# Fitting an antibody to a MerR family regulator

A tyrosine on one of the target's helices sits among the antibody's loops, touched by both the heavy and light chains. The target is a MerR family transcriptional regulator from Porphyromonadaceae, and the binder is an antibody Fv. Every structure and every effect on binding described here comes from computation, not from an experiment.

Target sequence: MARRLFHRIKEVAHQLGEPVSTIRYWESVFPQISPQTTPKGVRQYTEKDIETFRAIRYLLREKGMTIEGAISQLNIKKTSLELRSDTLCQLRQIRHQLQALREALD

Starting antibody: VH: QVQLVESGGGLVQPGGSLRLSCAASGLSLSNVILNWVRQAPGKGLEWVSVILKGDDTYYADSVKGRFTISRHNSKNTLYLEMNSLRPEDTAVYYCARHPTGTQVGMGVWGQGTTVTVSS VL: DIQLTQSPSSLSASVGDRVTITCQASQDDTYVFNWYQQKPGKAPKLLIYDRSNLDTGVPSRFSASGSGTDFTFTISSLQPEDIATYYCQHNYFGDDLIETFGGGTKVEIK

Predicted starting complex, target first:
Amino acid sequence: MARRLFHRIKEVAHQLGEPVSTIRYWESVFPQISPQTTPKGVRQYTEKDIETFRAIRYLLREKGMTIEGAISQLNIKKTSLELRSDTLCQLRQIRHQLQALREALD
Amino acid sequence: QVQLVESGGGLVQPGGSLRLSCAASGLSLSNVILNWVRQAPGKGLEWVSVILKGDDTYYADSVKGRFTISRHNSKNTLYLEMNSLRPEDTAVYYCARHPTGTQVGMGVWGQGTTVTVSS
Amino acid sequence: DIQLTQSPSSLSASVGDRVTITCQASQDDTYVFNWYQQKPGKAPKLLIYDRSNLDTGVPSRFSASGSGTDFTFTISSLQPEDIATYYCQHNYFGDDLIETFGGGTKVEIK
Repeated sequence: MARRLFHRIKEVAHQLGEPVSTIRYWESVFPQISPQTTPKGVRQYTEKDIETFRAIRYLLREKGMTIEGAISQLNIKKTSLELRSDTLCQLRQIRHQLQALREALD
Repeated sequence: QVQLVESGGGLVQPGGSLRLSCAASGLSLSNVILNWVRQAPGKGLEWVSVILKGDDTYYADSVKGRFTISRHNSKNTLYLEMNSLRPEDTAVYYCARHPTGTQVGMGVWGQGTTVTVSS
Repeated sequence: DIQLTQSPSSLSASVGDRVTITCQASQDDTYVFNWYQQKPGKAPKLLIYDRSNLDTGVPSRFSASGSGTDFTFTISSLQPEDIATYYCQHNYFGDDLIETFGGGTKVEIK
């Protein structure tokens, strides 16, 4: 694999510009974060985990939200992405049907 | 009924050791944030230690290196091992649990156990 | 050093009065901020968590607000059962996680 799949806590903290203690605490209070653990007990963070931490950092530090508010906002954002994906799928299906009809008229 | 019950307090001489326990009934101590908080006679609340969901631990400067927080999931019990005790460690010790879900803060408290350190 | 300065240390008010307690954090990193009530001989009870949220079953006469370093707790109409000591509490995130309580405010009825 040309890109790294997993990151360790110090790398996550460095990328976010946050102390390790902050990352550990956010992991404990945000249900959206559930990192994998190696058999030796070392936590491993995916790129998705890091993006979730970036969103958390933005909501708490830049938008000034409470923890409960940030958790709620993350749930709204997930729902919005799911609705957008469904719409794109429907548009692709319509395009496919129109293309098939056009070809049949030839 | 949900309950936290501390035990293991008592009278101990300076330099001594003591192990406090916090047993839970009607609620789980697994995968939650747990705290020890103490209160000296006639004084305010003082945070002592926390153990996070992933078992990361943090301590107040006044107890760092002397106290150890730990959790035993199968016994549903939180512990505080206290070594090199000093008279200023004399207090009522409470265990406290964050509620599950989106709430933060210490929503469930025990009744406390008294530790007295004197010669 | 991490400090949480709570004012006043005590107050005395009449039933029905508005009571205000303030806490000032030494640093602007206090997005986790809670308020507790403690009656004599009892364990503390969480009243307000996460800056302004009432815990379950807490009367609406209790409220709190604040941001940055300045936080305020209010009892809109003091009742006899509100005689207690009140504590603010916050988390600080540096090399370690540190939790800190304010010094407490003893509320009495005149």

Numbering is sequential along each chain. That tyrosine, target Y25, shares its helix with S21, R24 and W26. Elsewhere on the target, the light chain meets a stretch from G64 to E68, while the heavy chain reaches R43 on a strand. Each mutant is built on and compared with the incumbent, the best design so far.

## 1. Heavy-chain H98G/light-chain F33V

Heavy-chain H98, in CDR-H3, grazes target Y25, while light-chain F33, in CDR-L1, has no lasting target contact. Predicted affinity falls, and the starting design stays.

Neither replacement engages the target. Heavy-chain P99 gains contact with target Y25 and V29, but other packing on Y25 disappears, as does a salt bridge to target R61. Shrinking both side chains may disturb how the loops sit.

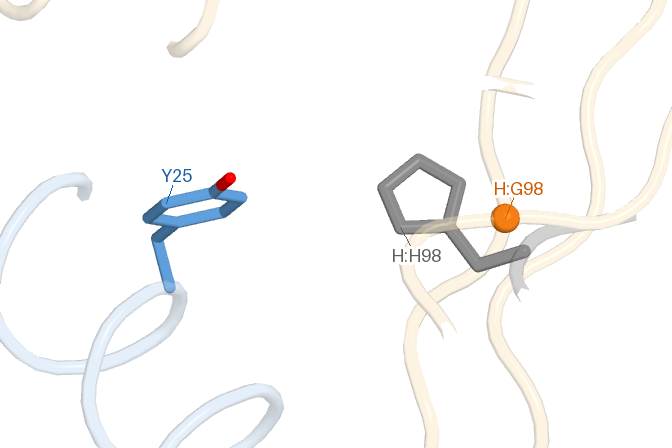
Heavy-chain H98G beside target Y25, with the old side chain gray, the new one orange and the target blue. These views use one predicted model apiece and draw its polar contacts as dashes; the text follows the consensus of the predictions, so the two can differ.

## 2. Heavy-chain D55Q/light-chain D50V

In CDR-H2, heavy-chain D55 only brushes target R43. Light-chain D50, in CDR-L2, rests against target T66 and I67 and hydrogen-bonds to the backbone of I67 and E68. This mutant is a poorer predicted binder.

Heavy-chain Q55 makes no stable contact, and light-chain V50 keeps only target T66. Valine's side chain cannot hydrogen-bond, which probably outweighs any relief from removing a negative charge near target E68.

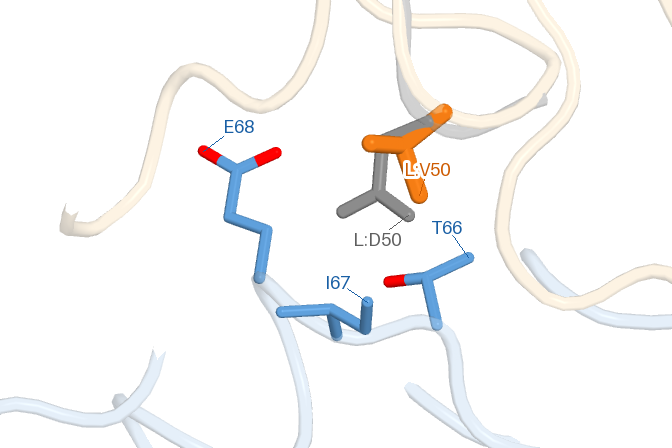
Light-chain D50V with target T66, I67 and E68.

## 3. Light-chain Y31K/G94Y

Light-chain Y31, in CDR-L1, hydrogen-bonds to target W26 and lies against L60 and I67. In CDR-L3, the backbone of light-chain G94 bonds to target S21. The pair comes out behind in the prediction.

The lysine finds no steady partner, and the new tyrosine merely skims target P19. Losing an aromatic ring from a hydrophobic patch is a plausible cause, though the two mutations cannot be separated.

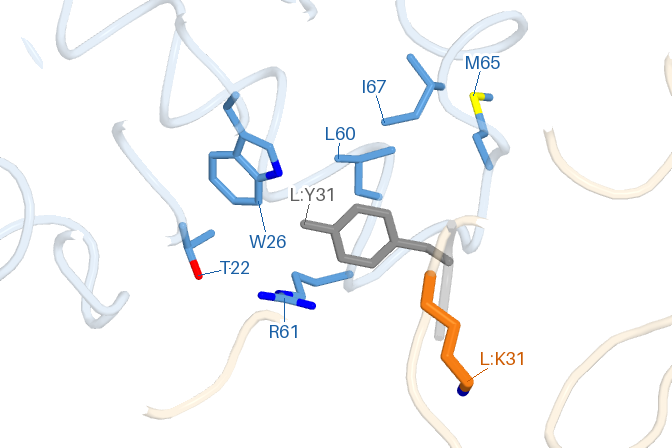
Light-chain Y31K among target residues including W26, L60 and I67.

## 4. Light-chain R51Y/D96E

From CDR-L2, light-chain R51 hydrogen-bonds to the backbone of target G64 and M65 and leans on T66. Light-chain D96, in CDR-L3, grazes target S21. Predicted affinity decreases.

The glutamate brushes S21 just as lightly, while the tyrosine holds none of the arginine's contacts. Arginine's reach and hydrogen-bond donors probably suit the backbone carbonyls of this target loop.

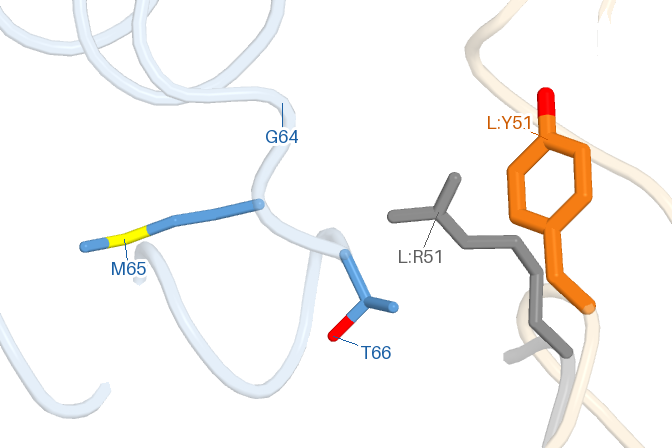
Light-chain R51Y beside target G64, M65 and T66.

## 5. Light-chain Y31F/G94N

Light-chain Y31 gives up the hydroxyl from its ring beside target W26, L60 and I67, and light-chain G94, bonded to target S21, gains a side chain. Predicted affinity is about unchanged, so the incumbent stays.

The phenylalanine nestles against target W26, L60, R61 and I67. The asparagine makes only glancing contact, but the backbone of light-chain D96 takes over the bond to target S21. These new contacts may offset the lost hydrogen bonds.

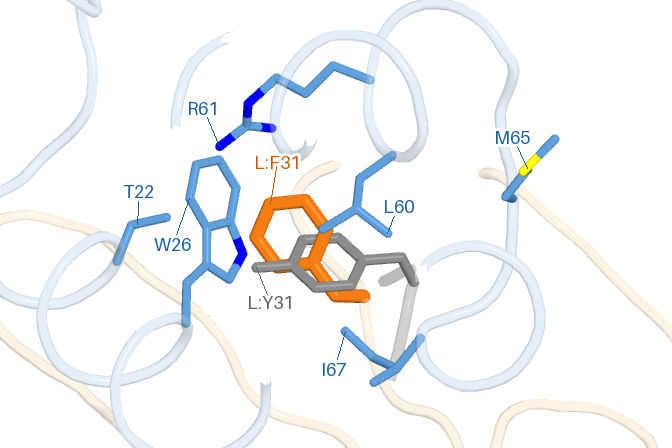
Light-chain Y31F among target residues including W26, L60, R61 and I67.

## 6. Light-chain Y31S/L97T

Small polar residues replace light-chain Y31, which touches target W26, L60 and I67, and light-chain L97, which meets target Y25 from CDR-L3. Predicted affinity falls sharply.

The complex cannot be modelled reliably, so there are no new contacts to inspect. Stripping hydrophobic surface from both loops may leave too little to seat the light chain.

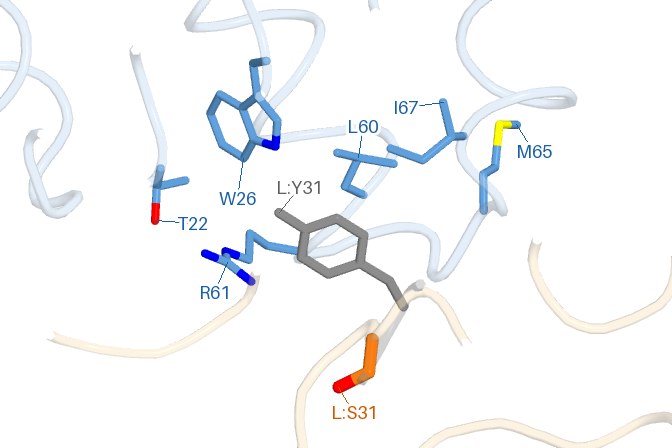
Light-chain Y31S with target residues including W26, L60 and I67.

## 7. Heavy-chain Y58F/light-chain G94P

Both original residues meet target S21, heavy-chain Y58 by packing from CDR-H2 and light-chain G94 through a backbone hydrogen bond. The mutant is a far poorer predicted binder.

No dependable binding arrangement emerges. Proline restricts the backbone and lacks an amide hydrogen, so it could distort CDR-L3 in a way asparagine does not. The missing tyrosine hydroxyl may also contribute.

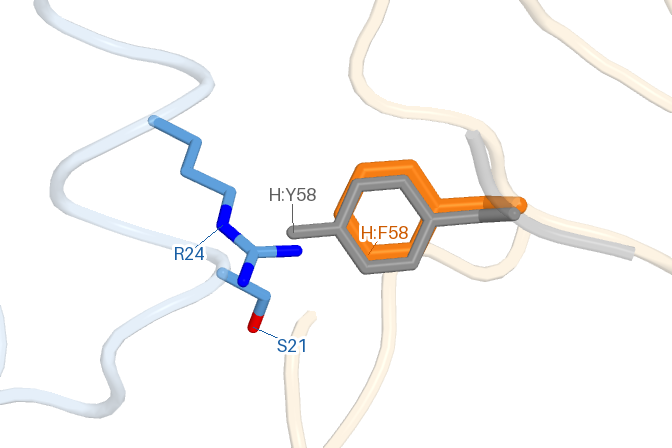
Heavy-chain Y58F near target S21 and R24.

## 8. Light-chain V32L/N53S

Light-chain V32, in CDR-L1, touches target Y25 and I67, and light-chain N53, in CDR-L2, hydrogen-bonds to target E68. Predicted affinity rises, and this mutant becomes the incumbent.

The leucine keeps the same partners, while the serine only brushes target T66 and E68. Light-chain F93 adds contact with target S21, and light-chain D50 no longer sits close to the like-charged target E68. Fuller hydrophobic packing, reduced repulsion or both could explain the gain.

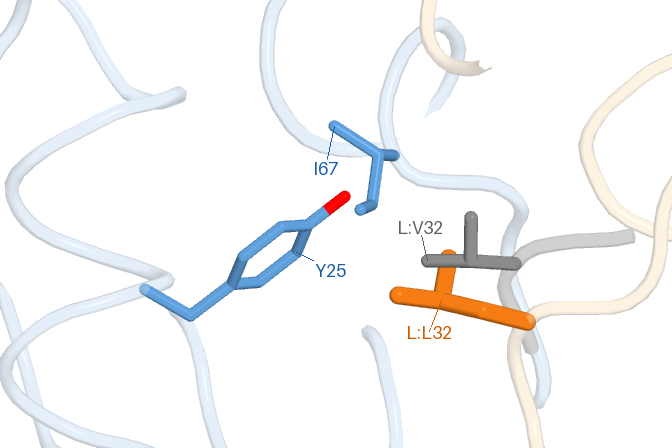
Light-chain V32L with target Y25 and I67.

## 9. Heavy-chain H98G/T102S

In the new incumbent's CDR-H3, heavy-chain H98 hydrogen-bonds to target Y25 and heavy-chain T102 rests on target E68. The mutant comes out about level in the prediction and is not kept.

The serine preserves the E68 contact. The glycine loses Y25, while heavy-chain P99 picks up target V29. The histidine's bond appears dispensable, at least in this combination.

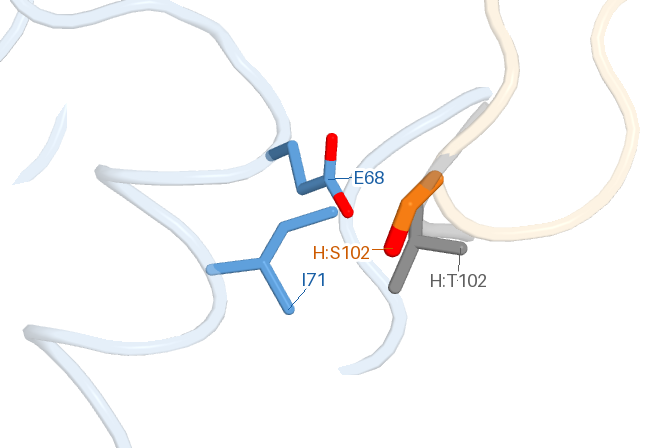
Heavy-chain T102S near target E68 and I71.

## 10. Heavy-chain T102M/light-chain F93M

Methionine replaces both heavy-chain T102, next to target E68, and light-chain F93, whose ring in CDR-L3 covers target S21, T22 and Y25. The change is expected to hurt binding badly.

Heavy-chain M102 shifts to target I71, and light-chain M93 keeps target T22 and Y25 but loses S21. Light-chain Y31 rearranges its contacts, and light-chain R51 loses its bonds to the target backbone. A flexible side chain may seat the interface less well than a flat ring, although either mutation could be responsible.

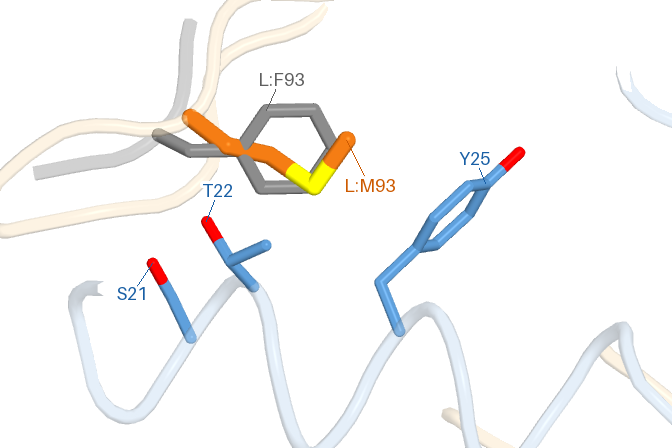
Light-chain F93M with target S21, T22 and Y25.

## 11. Heavy-chain L52G/V104R

Heavy-chain L52, in CDR-H2, lies against target R24, and heavy-chain V104, in CDR-H3, against target I67. Predicted affinity decreases steeply.

The antibody's placement becomes uncertain, leaving only chemistry as a guide. Glycine removes a packing surface and arginine brings a bulky charge toward a hydrophobic residue, and either might unseat the binder.

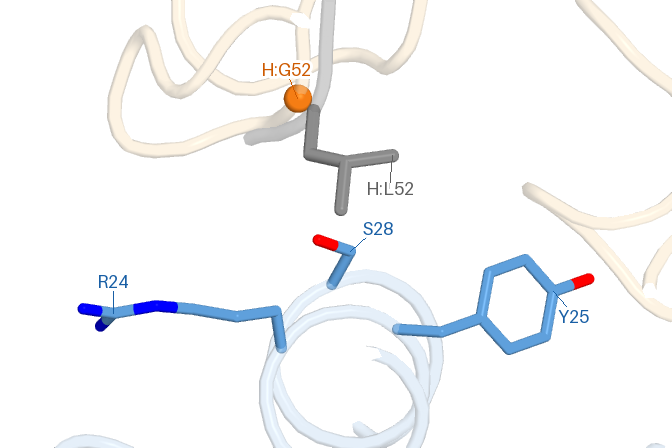
Heavy-chain L52G, laid onto the earlier design's pose, with target R24, Y25 and S28.

## 12. Heavy-chain T100N/light-chain D96Q

Heavy-chain T100, in CDR-H3, touches target S28, while light-chain D96 just reaches target S21. This pair comes out far behind in the prediction.

The asparagine loses S28, the glutamine still grazes S21, and light-chain Y31 gains contact with target L60. These modest differences do not explain so large a drop.

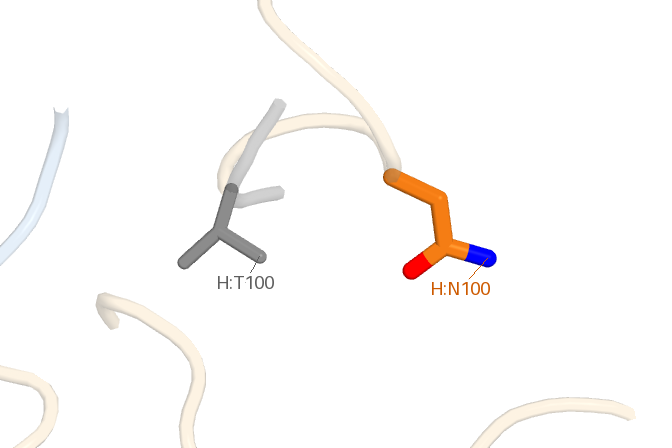
Heavy-chain T100N, with the old binder laid onto the new pose and no target residue close enough to draw.

## 13. Heavy-chain G101D/light-chain D50S

Heavy-chain G101, in CDR-H3, bonds backbone to backbone with target V29. Light-chain D50 touches target T66 and bonds to the backbone of I67. The result is a much poorer predicted binder.

Heavy-chain D101 loses the V29 bond and only skims target I71. Light-chain S50 keeps target T66 and hydrogen-bonds to E68, but gives up the I67 bond, while light-chain R51 lets go of target M65. A weaker hold on the target's backbone is a likely cause.

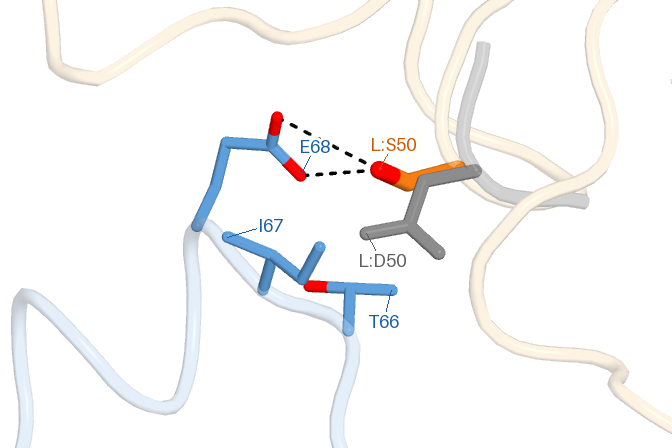
Light-chain D50S with target T66, I67 and E68.

## 14. Heavy-chain T102Y/light-chain R51G

Heavy-chain T102 sits against target E68, and light-chain R51 bonds to the backbone of target G64 and M65. Together these mutations are expected to hurt binding.

The tyrosine keeps E68 and adds target I71, but the glycine makes no lasting contact. As in mutant 4, losing the arginine's hydrogen bonds offers a reasonable explanation.

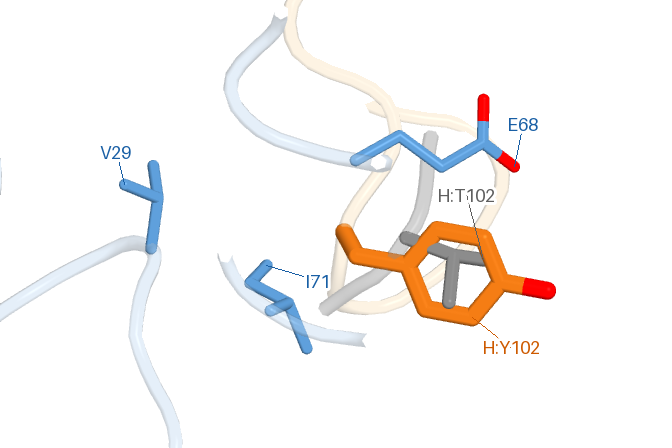
Heavy-chain T102Y with target V29, E68 and I71.

## 15. Heavy-chain P99R/light-chain S52K

Neither heavy-chain P99, in CDR-H3, nor light-chain S52, in CDR-L2, consistently touches the target. Predicted affinity increases, and both mutations carry forward.

The lysine reaches target T66, while the arginine has no steady target partner. Heavy-chain T102 gains a hydrogen bond to target E68, although light-chain D50 again sits near that like charge. The benefit might come from these added contacts, from extra positive charge near an acidic residue, or from freeing CDR-H3 of a proline.

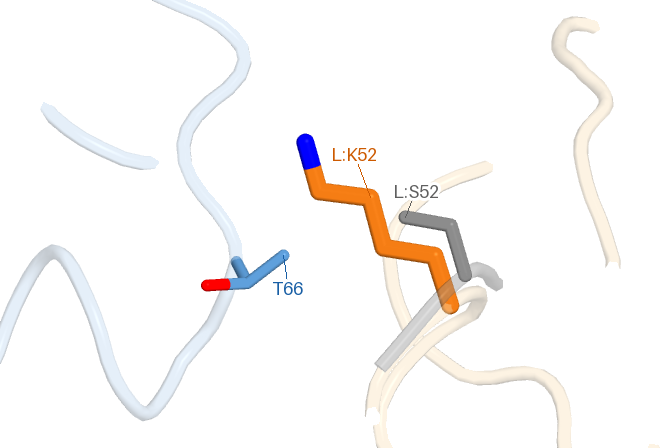
Light-chain S52K beside target T66.

## 16. Heavy-chain G54F/H98G

Heavy-chain G54, in CDR-H2, hydrogen-bonds through its backbone to target R43, and heavy-chain H98 now only brushes target Y25. The mutant comes out ahead in the prediction and becomes the incumbent.

The phenylalanine keeps that bond and lays its ring against target E27, P35 and R43. Heavy-chain G98 has no stable contact. Like charges move apart at target E68, but draw together at target E27, near heavy-chain D56. The ring's packing is the likelier source of the gain, since earlier mutants carrying H98G bring no improvement, but G54F is not tested alone.

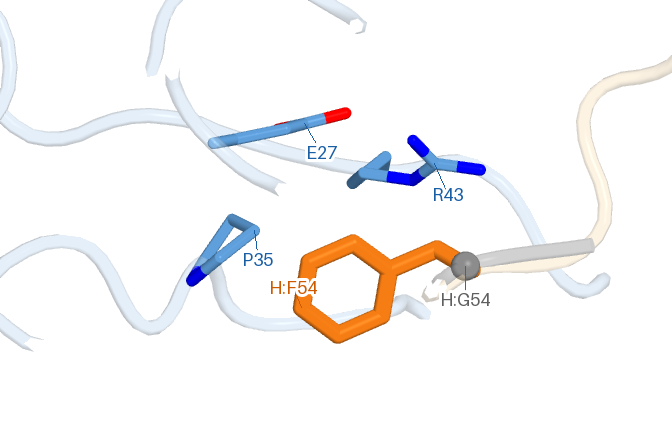
Heavy-chain G54F with target E27, P35 and R43.

## 17. Heavy-chain L52Q/D56Q

Heavy-chain L52 and D56, both in CDR-H2, press against target R24, and the aspartate forms salt bridges with target R24 and R43. Predicted affinity falls, so the incumbent stands.

Both glutamines still touch R24, but the salt bridges vanish and heavy-chain I33 loses target Y25. Pairing with the arginines is probably worth more than removing the repulsion from target E27.

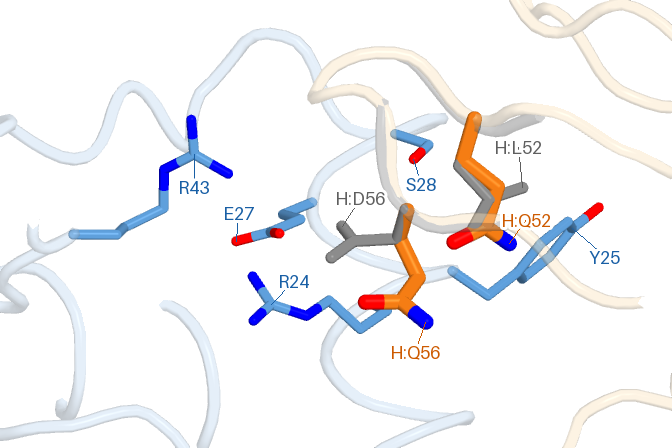
Heavy-chain L52Q/D56Q among target residues including R24, E27 and R43.

## What this target wants

The best design is mutant 16, a far better predicted binder than the start, with a confidently modelled interface. It carries heavy-chain G54F/H98G/P99R and light-chain V32L/S52K/N53S.

Final antibody: VH: QVQLVESGGGLVQPGGSLRLSCAASGLSLSNVILNWVRQAPGKGLEWVSVILKFDDTYYADSVKGRFTISRHNSKNTLYLEMNSLRPEDTAVYYCARGRTGTQVGMGVWGQGTTVTVSS VL: DIQLTQSPSSLSASVGDRVTITCQASQDDTYLFNWYQQKPGKAPKLLIYDRKSLDTGVPSRFSASGSGTDFTFTISSLQPEDIATYYCQHNYFGDDLIETFGGGTKVEIK

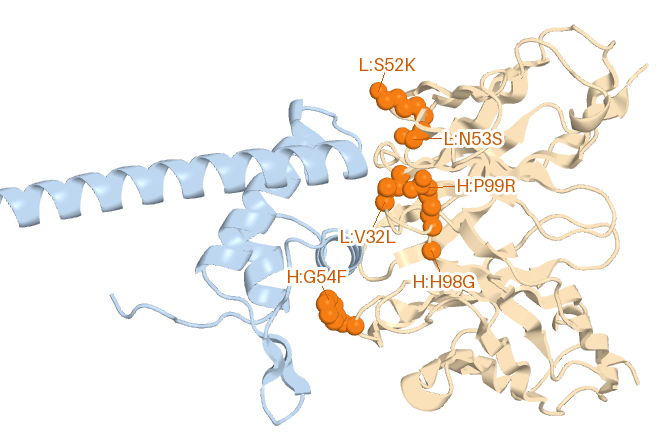
The final complex, with the target pale blue, the binder pale orange and side chains that differ from the start as orange spheres.

Because the mutations come in pairs, preferences at single positions remain inferences. The predictions favor hydrophobic cover around target Y25, W26 and I67: aromatic rings at light-chain 31 and 93, leucine at light-chain 32, and nonpolar residues retained at light-chain 97 and heavy-chain 104. Along target G64 to E68, they favor light-chain D50 and R51 for hydrogen bonds to the backbone, with light-chain K52 reaching target T66.

Around target R24 and R43, the favored heavy-chain set is leucine at 52 for packing, aspartate at 56 for salt bridges, and phenylalanine at 54 to extend the interface onto target P35.

The predictions argue against swapping these hydrophobic contacts for small or charged residues, or stripping the charged side chains that pair with the target's arginines and backbone. They also suggest caution with proline at light-chain 94 and with changes at heavy-chain 100 and 101. The improved mutants leave the main contacts in place, and each includes a larger side chain that lies against the target.